# Binder side chains at the surface of a YecA family protein

The target is a YecA family protein from Pseudomonadota.

Target sequence: MGEFEDMPTWAEAADVLFDAGLTTNPSELHGALMGLLGSGAPVSDGDMVPALERALGIECRGELVDLVQRLHRATVSAVRDSNYAFYPLLPEDDDDLEARLLSLGLWTTGFLTGFTQGVTIAGAGSEGVAPDTAEALKDFAVIAQVDSAEPETDDAERDFEELAEYVRFAALNTVENALQIQDGN

Starting minibinder: GPLTIRELAEKIRLRAIRVFLAAALRANGIIEDEEEAGEMAQEILDDALADPDKTKSSFRVILESIKDAVKKYGLEPLLGNIEELKKRVA

This is the structural model for those sequences.
């Protein structure tokens, strides 16, 4: 009950990807899915799998197809929830800071990749990109190159939370606007 | 070369706060239009940073000044969102 709406954990997604023979980071997968949504591409559940395959250069079979479809539905549900339910898929808060920061960078890499693929699918020109979205894409490109080798200090943890919250709200704003346009709002 | 996490956080701090405020304005139903929410968020931020000493402040200190500005504009529903953010970055 509720599994269509529940976001997979990072570890669960990692296990599914590993069993599929892929080295793709779960955060990069989720980022690319979110980027596709943010581009305004009309991607249904069935269309999300081939769009992600093309964006990431992977092949999805078996349980990975189910994971992607679950991730897609849970993400759209979270984005549409007015209580800030959307979160980037990242390692747990008690994992090493280096792993979490690396995954945050890969999430933004994925978002850029998926956004670019989605623009290709939709055929939307640059005039369709809101100024705040364009600024977020530039910031994501910088975050994608962050140096993940950090001492685990209280200051570094706070800096990570600031970045993660920025990525969260910037991506949420982008996808909310895209979904509202698709819904005719 | 790659930025450290600190350099990156400092580079985007004010944009992060603006984006957060705009999202909170929309989520609370105060302003539904994206452009208008961004404009109000910027106005709140500008008011909070009118004191020059605040521009050198940490994320947490800036958020405290944001709370004062929010009350000045009569936008009290945002106070809960601001407190939640403060807890996450504390």
């Amino acid at each position: 009950m509720g599994e269509f709406e529940d976001m997979p954990t990072w570890a669960e997604a990692a296990d599914v990807l590993f069993d599929a023979g892929l080295t793709t980071n779960p955060s990069e997968l989720h980022g690319a899915l979110m980027g596709l949504l943010g581009s305004g591409a009309p991607v249904s559940d069935g269309d999300m799998v081939p769009a992600l395959e093309r964006a990431l250069g992977i092949e999805c079979r078996g349980e990975l197809v189910d994971l992607v479809q679950r991730l897609h539905r849970a993400t759209v549900s979270a984005v549409r929830d007015s209580n800030y339910a959307f979160y980037p898929l990242l390692p747990e808060d008690d994992d090493d800071l280096e792993a979490r920061l690396l995954s945050l960078g890969l999430w933004t890499t994925g978002f850029l990749t998926g956004f670019t693929q989605g623009v290709t699918i939709a055929g939307a020109g640059s005039e369709g990109v809101a100024p705040d979205t364009a600024e977020a894409l530039k910031d994501f490109a910088v975050i994608a190159q962050v140096d993940s080798a950090e001492p685990e200090t209280d200051d570094a943890e706070r800096d990570f939370e600031e970045l993660a919250e920025y990525v969260r709200f910037a991506a949420l704003n982008t996808v909310e606007n895209a979904l509202q346009i698709q819904d005719g709002n | 070369g790659p930025l450290t996490i600190r350099e990156l956080a400092e580079k985007i701090r004010l944009r992060a706060i603006r984006v957060f405020l705009a999202a909170a304005l929309r989520a609370n139903g105060i302003i539904e239009d994206e452009e208008e929410a961004g404009e109000m968020a910027q106005e709140i931020l500008d008011d909070a940073l009118a004191d020059p000493d605040k521009t050198k402040s940490s994320f947490r200190v800036i958020l405290e000044s944001i709370k004062d500005a929010v009350k000045k504009y009569g936008l009290e529903p945002l106070l809960g969102n601001i407190e939640e953010l403060k807890k996450r970055v504390a």

All structures and binding changes here are computed predictions, not measurements.

## Binder helices 5, 1 and 4

Problem: Glu84, in binder helix 5, has no steady target contact. Would you keep Glu84Phe or drop it?

Solution: Drop it; predicted binding suffers greatly. Phe84 finds no steady partner either, while binder Arg18 gains a salt bridge to target Glu135. These contacts do not explain the loss.

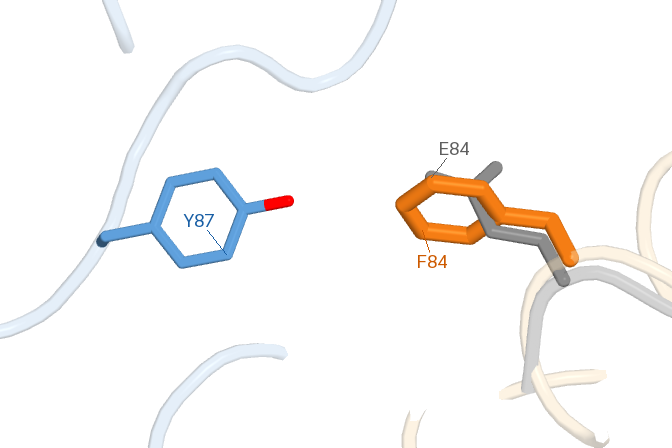
Glu84Phe, with the old side chain gray, the new one orange and target Tyr87 blue. Each close-up shows one of several predicted models, with close polar atoms joined by dashes; a bond that most other predictions lack is treated as absent in the text.

Problem: Ile12, in binder helix 1, rests against target Asp139, Leu163 and Tyr166. The Ile12Phe mutant and its parent, the best design so far, are predicted to bind about equally. True or false?

Solution: False; the mutant is predicted to bind far better and becomes the parent. Phe12 keeps target Asp139 and Tyr166 and trades Leu163 for Val142 and Ile143, while binder Arg15 also settles against Tyr166. The larger ring probably fills this mostly nonpolar patch more fully.

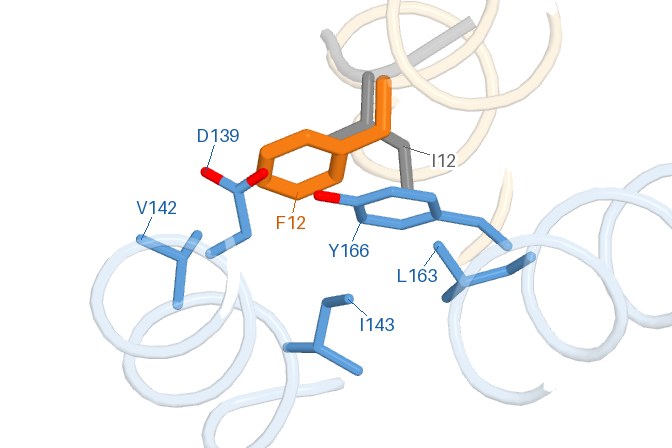
Ile12Phe with target Asp139, Val142, Ile143, Leu163 and Tyr166.

Problem: Phe59, in binder helix 4, lies against target Glu162. Tell me if Phe59Asn compromises predicted binding.

Solution: Yes, modelled binding is badly compromised. Asn59 hydrogen-bonds to Glu162, but binder Arg26, Leu85 and Arg88 lose contacts. A small polar group apparently cannot replace the ring's packing.

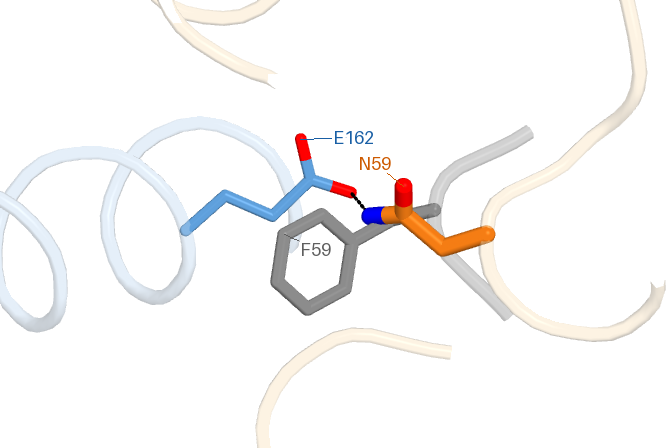
Phe59Asn with target Glu162.

## The two ends of helix 1

Problem: Binder Ile5 touches target Leu101, Glu150, Ala156, Asp159, Phe160 and Leu163. Would you keep Ile5Val or drop it?

Solution: Either way; predicted binding hardly shifts, and the parent stays. Of those partners, valine loses only Leu163, so it probably preserves enough hydrophobic contact.

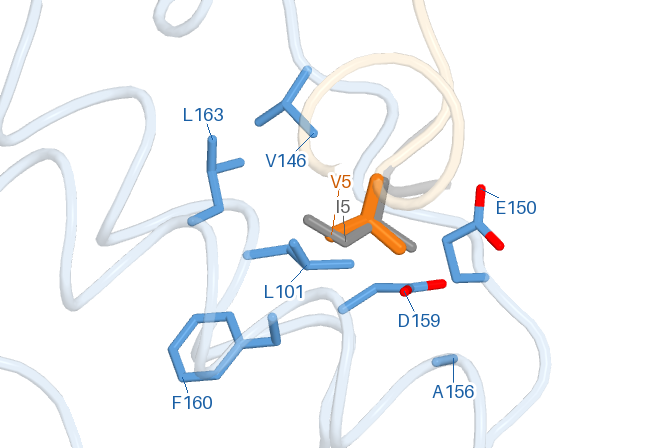
Ile5Val with target Leu101, Glu150, Ala156, Asp159, Phe160 and Leu163.

Problem: Binder Arg26 hydrogen-bonds to target Asn177. Arg26Met and the parent are predicted to bind about equally. True or false?

Solution: True, computed binding is similar, and Arg26 stays. Methionine only grazes target Asn173, while binder Ala23 gains contact with target Tyr84. The hydrogen bond seems dispensable.

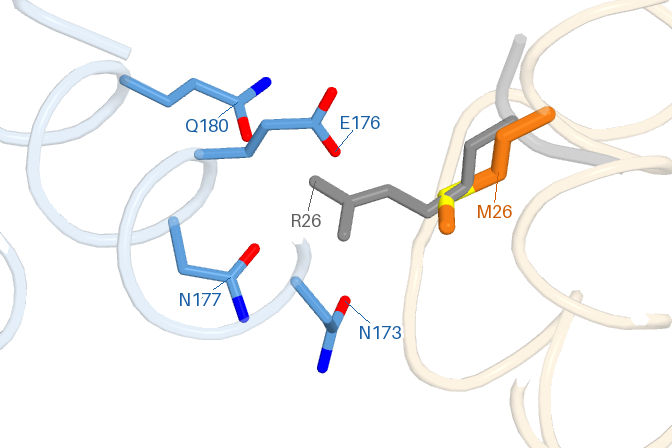
Arg26Met with target Asn173, Glu176, Asn177 and Gln180.

## The N-terminal loop and its neighbours

Problem: Pro2, in the binder's opening loop, leans on target Asp147. Tell me if Pro2His compromises predicted binding.

Solution: No, modelled binding is intact, and the parent stays. His2 touches target Gln145 instead, perhaps exchanging one modest contact for another.

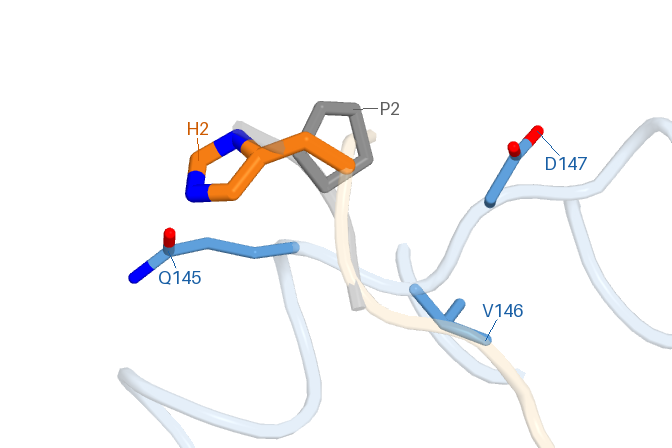
Pro2His with target Gln145, Val146 and Asp147.

Problem: Binder Leu3 forms backbone-to-backbone hydrogen bonds with target Gln145 and Asp147. Would you keep Leu3Asn or drop it?

Solution: Either way; expected binding is about the same, and Leu3 stays. Asn3 loses the Gln145 bond but keeps the one to Asp147, which plausibly depends little on the side chain.

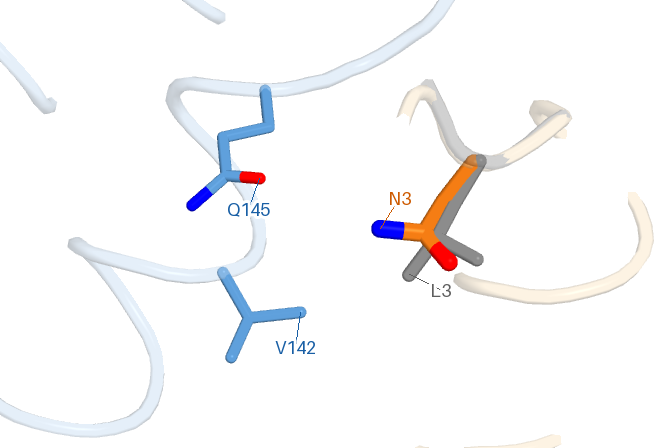
Leu3Asn with target Val142 and Gln145.

Problem: Leu8, in binder helix 1, nestles against target Val142, Ile143, Val146 and Leu163. Leu8Met and the parent are predicted to bind about equally. True or false?

Solution: True, they are about equal in the prediction, and Leu8 stays. Methionine reaches the same residues, probably because it is similarly sized, nonpolar and flexible.

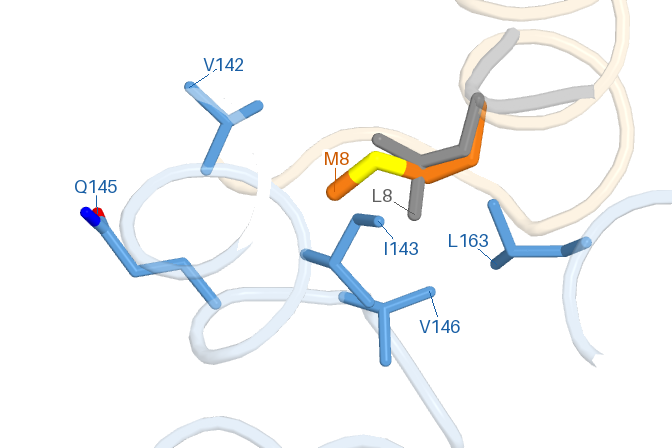
Leu8Met with target Val142, Ile143, Val146 and Leu163.

## Salt bridges along helix 1

Problem: Binder Arg18 forms a salt bridge with target Glu135. Tell me if Arg18Lys compromises predicted binding.

Solution: No, computed binding holds level, and Arg18 stays. Lysine loses the bridge and only brushes target Asp132, suggesting that this pairing contributes little.

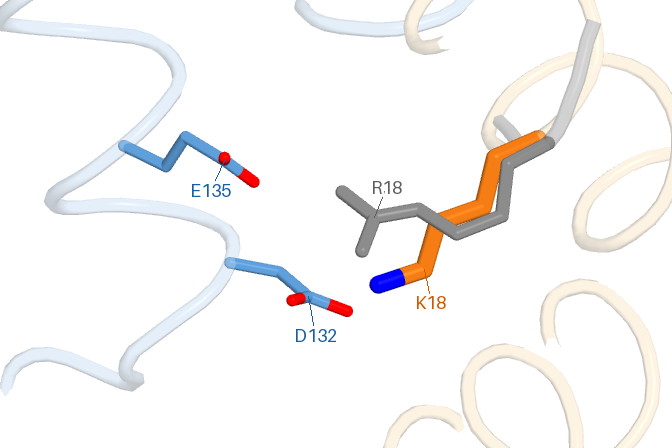
Arg18Lys with target Asp132 and Glu135.

Problem: Binder Arg13 forms a salt bridge with target Glu162. Would you keep Arg13Phe or drop it?

Solution: Drop it; predicted binding falls sharply. Phe13 makes no steady target contact, and binder Arg26 and Val89 lose contacts too. Removing a positive charge beside this acidic stretch is the likely cost.

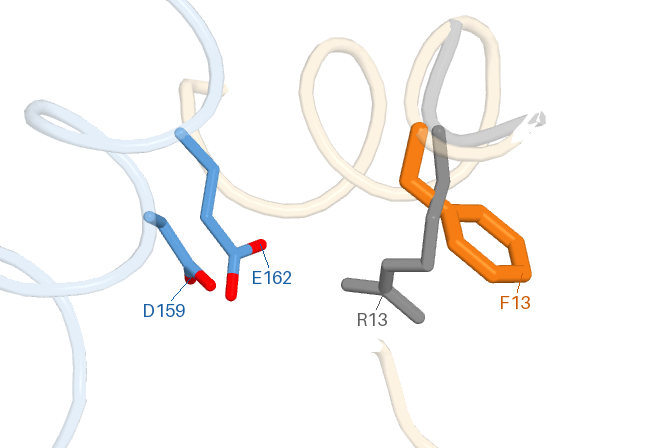
Arg13Phe with target Asp159 and Glu162.

## Where the loop meets helix 1

Problem: Binder Leu3 holds target Gln145 and Asp147 through its backbone. Leu3Arg and the parent are predicted to bind about equally. True or false?

Solution: True, modelled binding is similar, and Leu3 stays. Arg3 keeps the Asp147 bond and lies against target Val142 and Gln145, while binder Leu8 loses target Val142 and Ile143. Gains and losses may cancel.

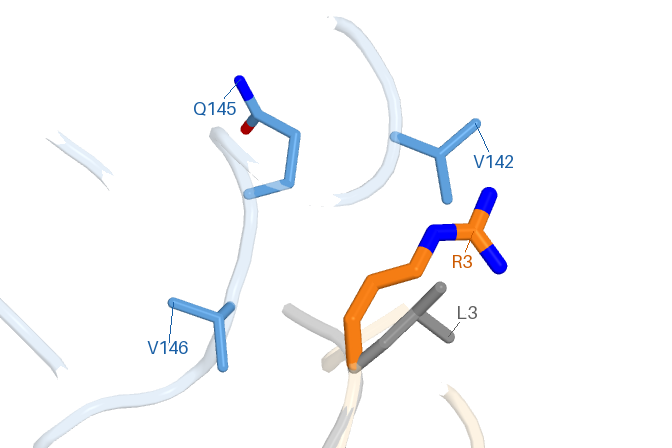
Leu3Arg with target Val142, Gln145 and Val146.

Problem: Ala9, in binder helix 1, sits against target Asp159. Tell me if Ala9Leu compromises predicted binding.

Solution: Yes, predicted binding is far weaker. Leucine adds contacts with target Glu162 and Leu163, but the salt bridges from binder Arg6 to target Asp155 and binder Arg13 to target Glu162 disappear. Its bulk probably displaces these arginines.

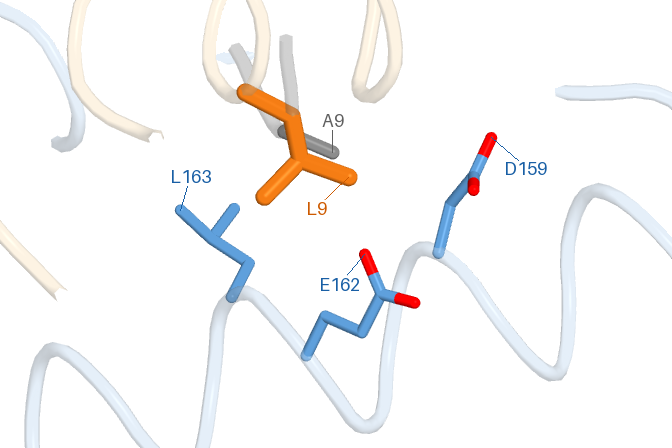
Ala9Leu with target Asp159, Glu162 and Leu163.

Problem: Binder Ile5 sits among target residues including Leu101, Glu150, Phe160 and Leu163. Would you keep Ile5Phe or drop it?

Solution: Drop it; computed binding suffers greatly. The ring loses target Glu150 and Phe160 and picks up Pro151, while binder Pro2 leaves target Asp147. Since valine is tolerated, the ring may simply be too large for this site.

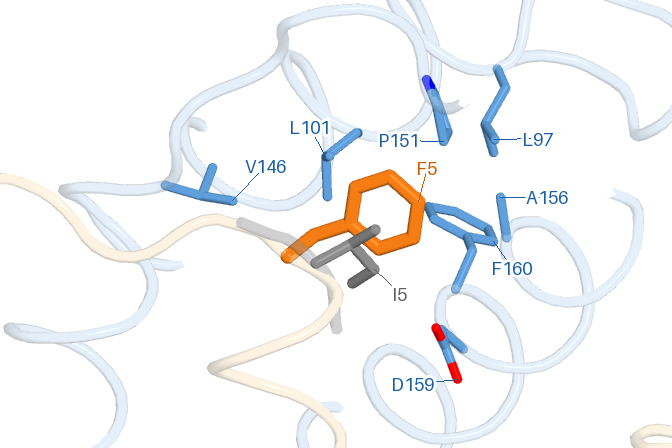
Ile5Phe with target Leu101, Pro151, Ala156, Asp159 and Phe160.

## Along the target helix from Arg158 to Glu176

Problem: Val89, in binder helix 5, rests on target Glu161 and Glu162. Val89Ser and the parent are predicted to bind about equally. True or false?

Solution: False; the mutant is predicted to bind worse and is dropped. Serine only skims target Arg158 and Glu161, probably lacking the nonpolar bulk to cover the glutamates' carbon chains.

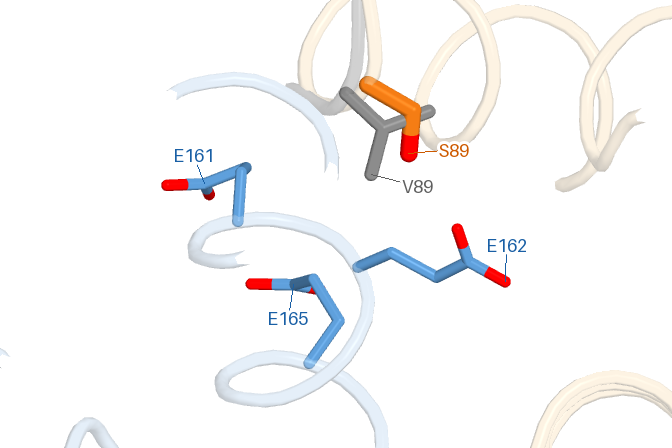
Val89Ser with target Glu161, Glu162 and Glu165.

Problem: Phe20, in binder helix 1, contacts target Phe169. Tell me if Phe20Leu compromises predicted binding.

Solution: Yes, modelled binding weakens, so Phe20 stays. Leucine still touches Phe169, but binder Val19 loses target Tyr166. The aromatic ring may seat this stretch of helix better.

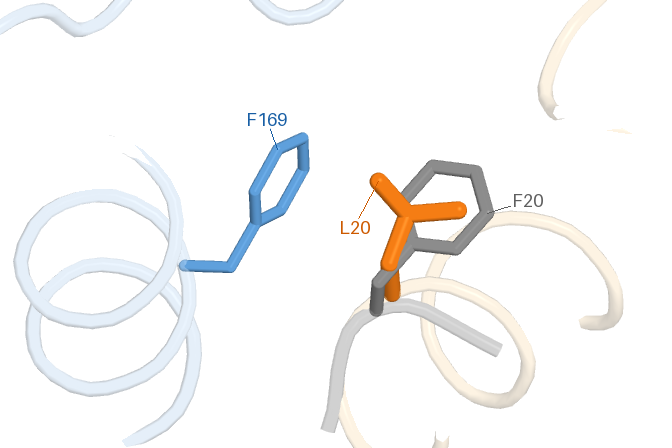
Phe20Leu with target Phe169.

Problem: Ala22, in binder helix 1, has no steady target partner. Would you keep Ala22Ile or drop it?

Solution: Keep it; predicted binding improves, and this mutant becomes the parent. Ile22 lightly touches target Asp132 and Asn173. Binder Val19 gains a backbone hydrogen bond to Asn173 and binder Arg26 meets target Glu176, though binder Arg18 loses its bridge to target Glu135. The benefit may come partly from neighbours settling.

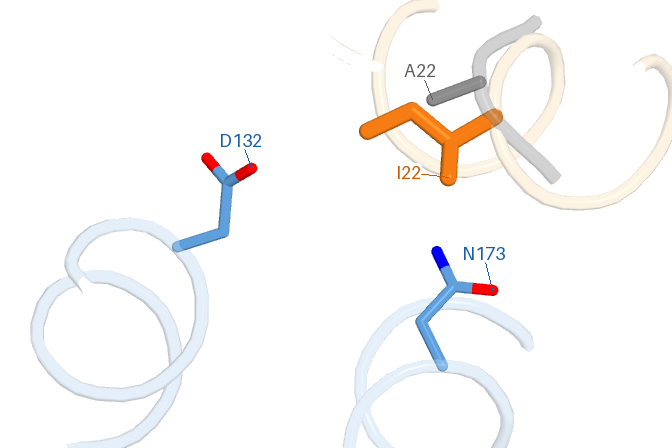
Ala22Ile with target Asp132 and Asn173.

## The loop beside target Asp147

Problem: In this parent, binder Leu3 bonds to the backbone of target Asp147. Leu3Phe and the parent are predicted to bind about equally. True or false?

Solution: True, expected binding is similar, and Leu3 stays. Phe3 keeps the bond and touches target Val142 and Gln145, while binder Leu8 loses target Ile143. As with asparagine and arginine, the side chain seems to matter little.

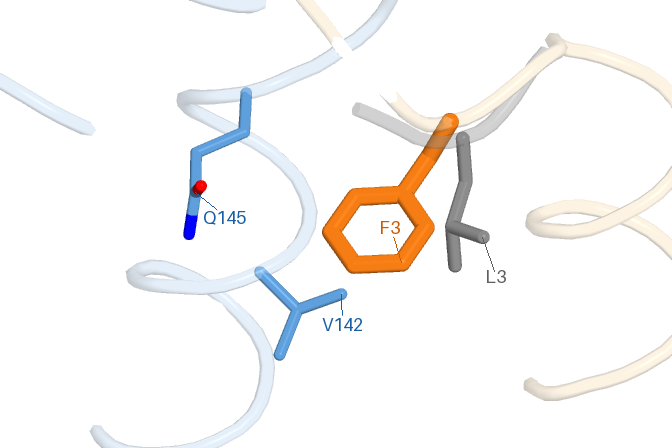
Leu3Phe with target Val142 and Gln145.

## The whole interface

The best design carries Ile12Phe and Ala22Ile and is predicted to bind far better than the start, with a confidently modelled interface.

Final sequence: GPLTIRELAEKFRLRAIRVFLIAALRANGIIEDEEEAGEMAQEILDDALADPDKTKSSFRVILESIKDAVKKYGLEPLLGNIEELKKRVA

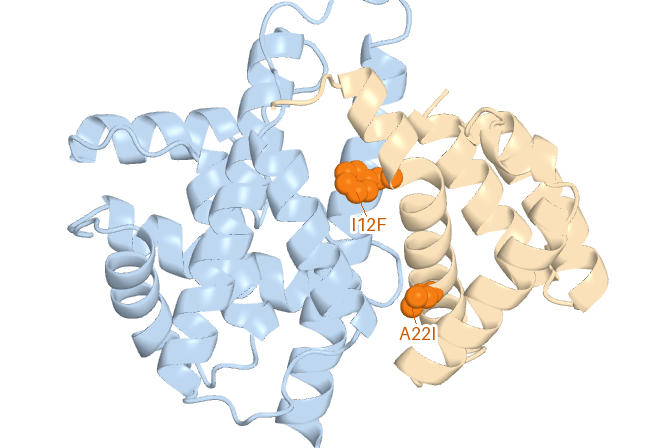
The final complex, with the target pale blue, the binder pale orange and the side chains that differ from the start as orange spheres.

The predictions favor a nonpolar face on binder helix 1, sized to fit each site. That means phenylalanine at 12 against target Val142, Ile143 and Tyr166, phenylalanine at 20 against target Phe169, isoleucine or valine at 5, leucine or methionine at 8, and isoleucine over alanine at 22. Around target Asp159, Glu161 and Glu162, they favor a small residue at binder position 9, a positive arginine at 13, and nonpolar packing from Phe59 and Val89.

Binder positions 2, 3, 18 and 26 tolerate the substitutions tried. The changes to avoid are added bulk at 5 or 9, phenylalanine at 13 or 84, leucine at 20, and small polar side chains at 59 or 89.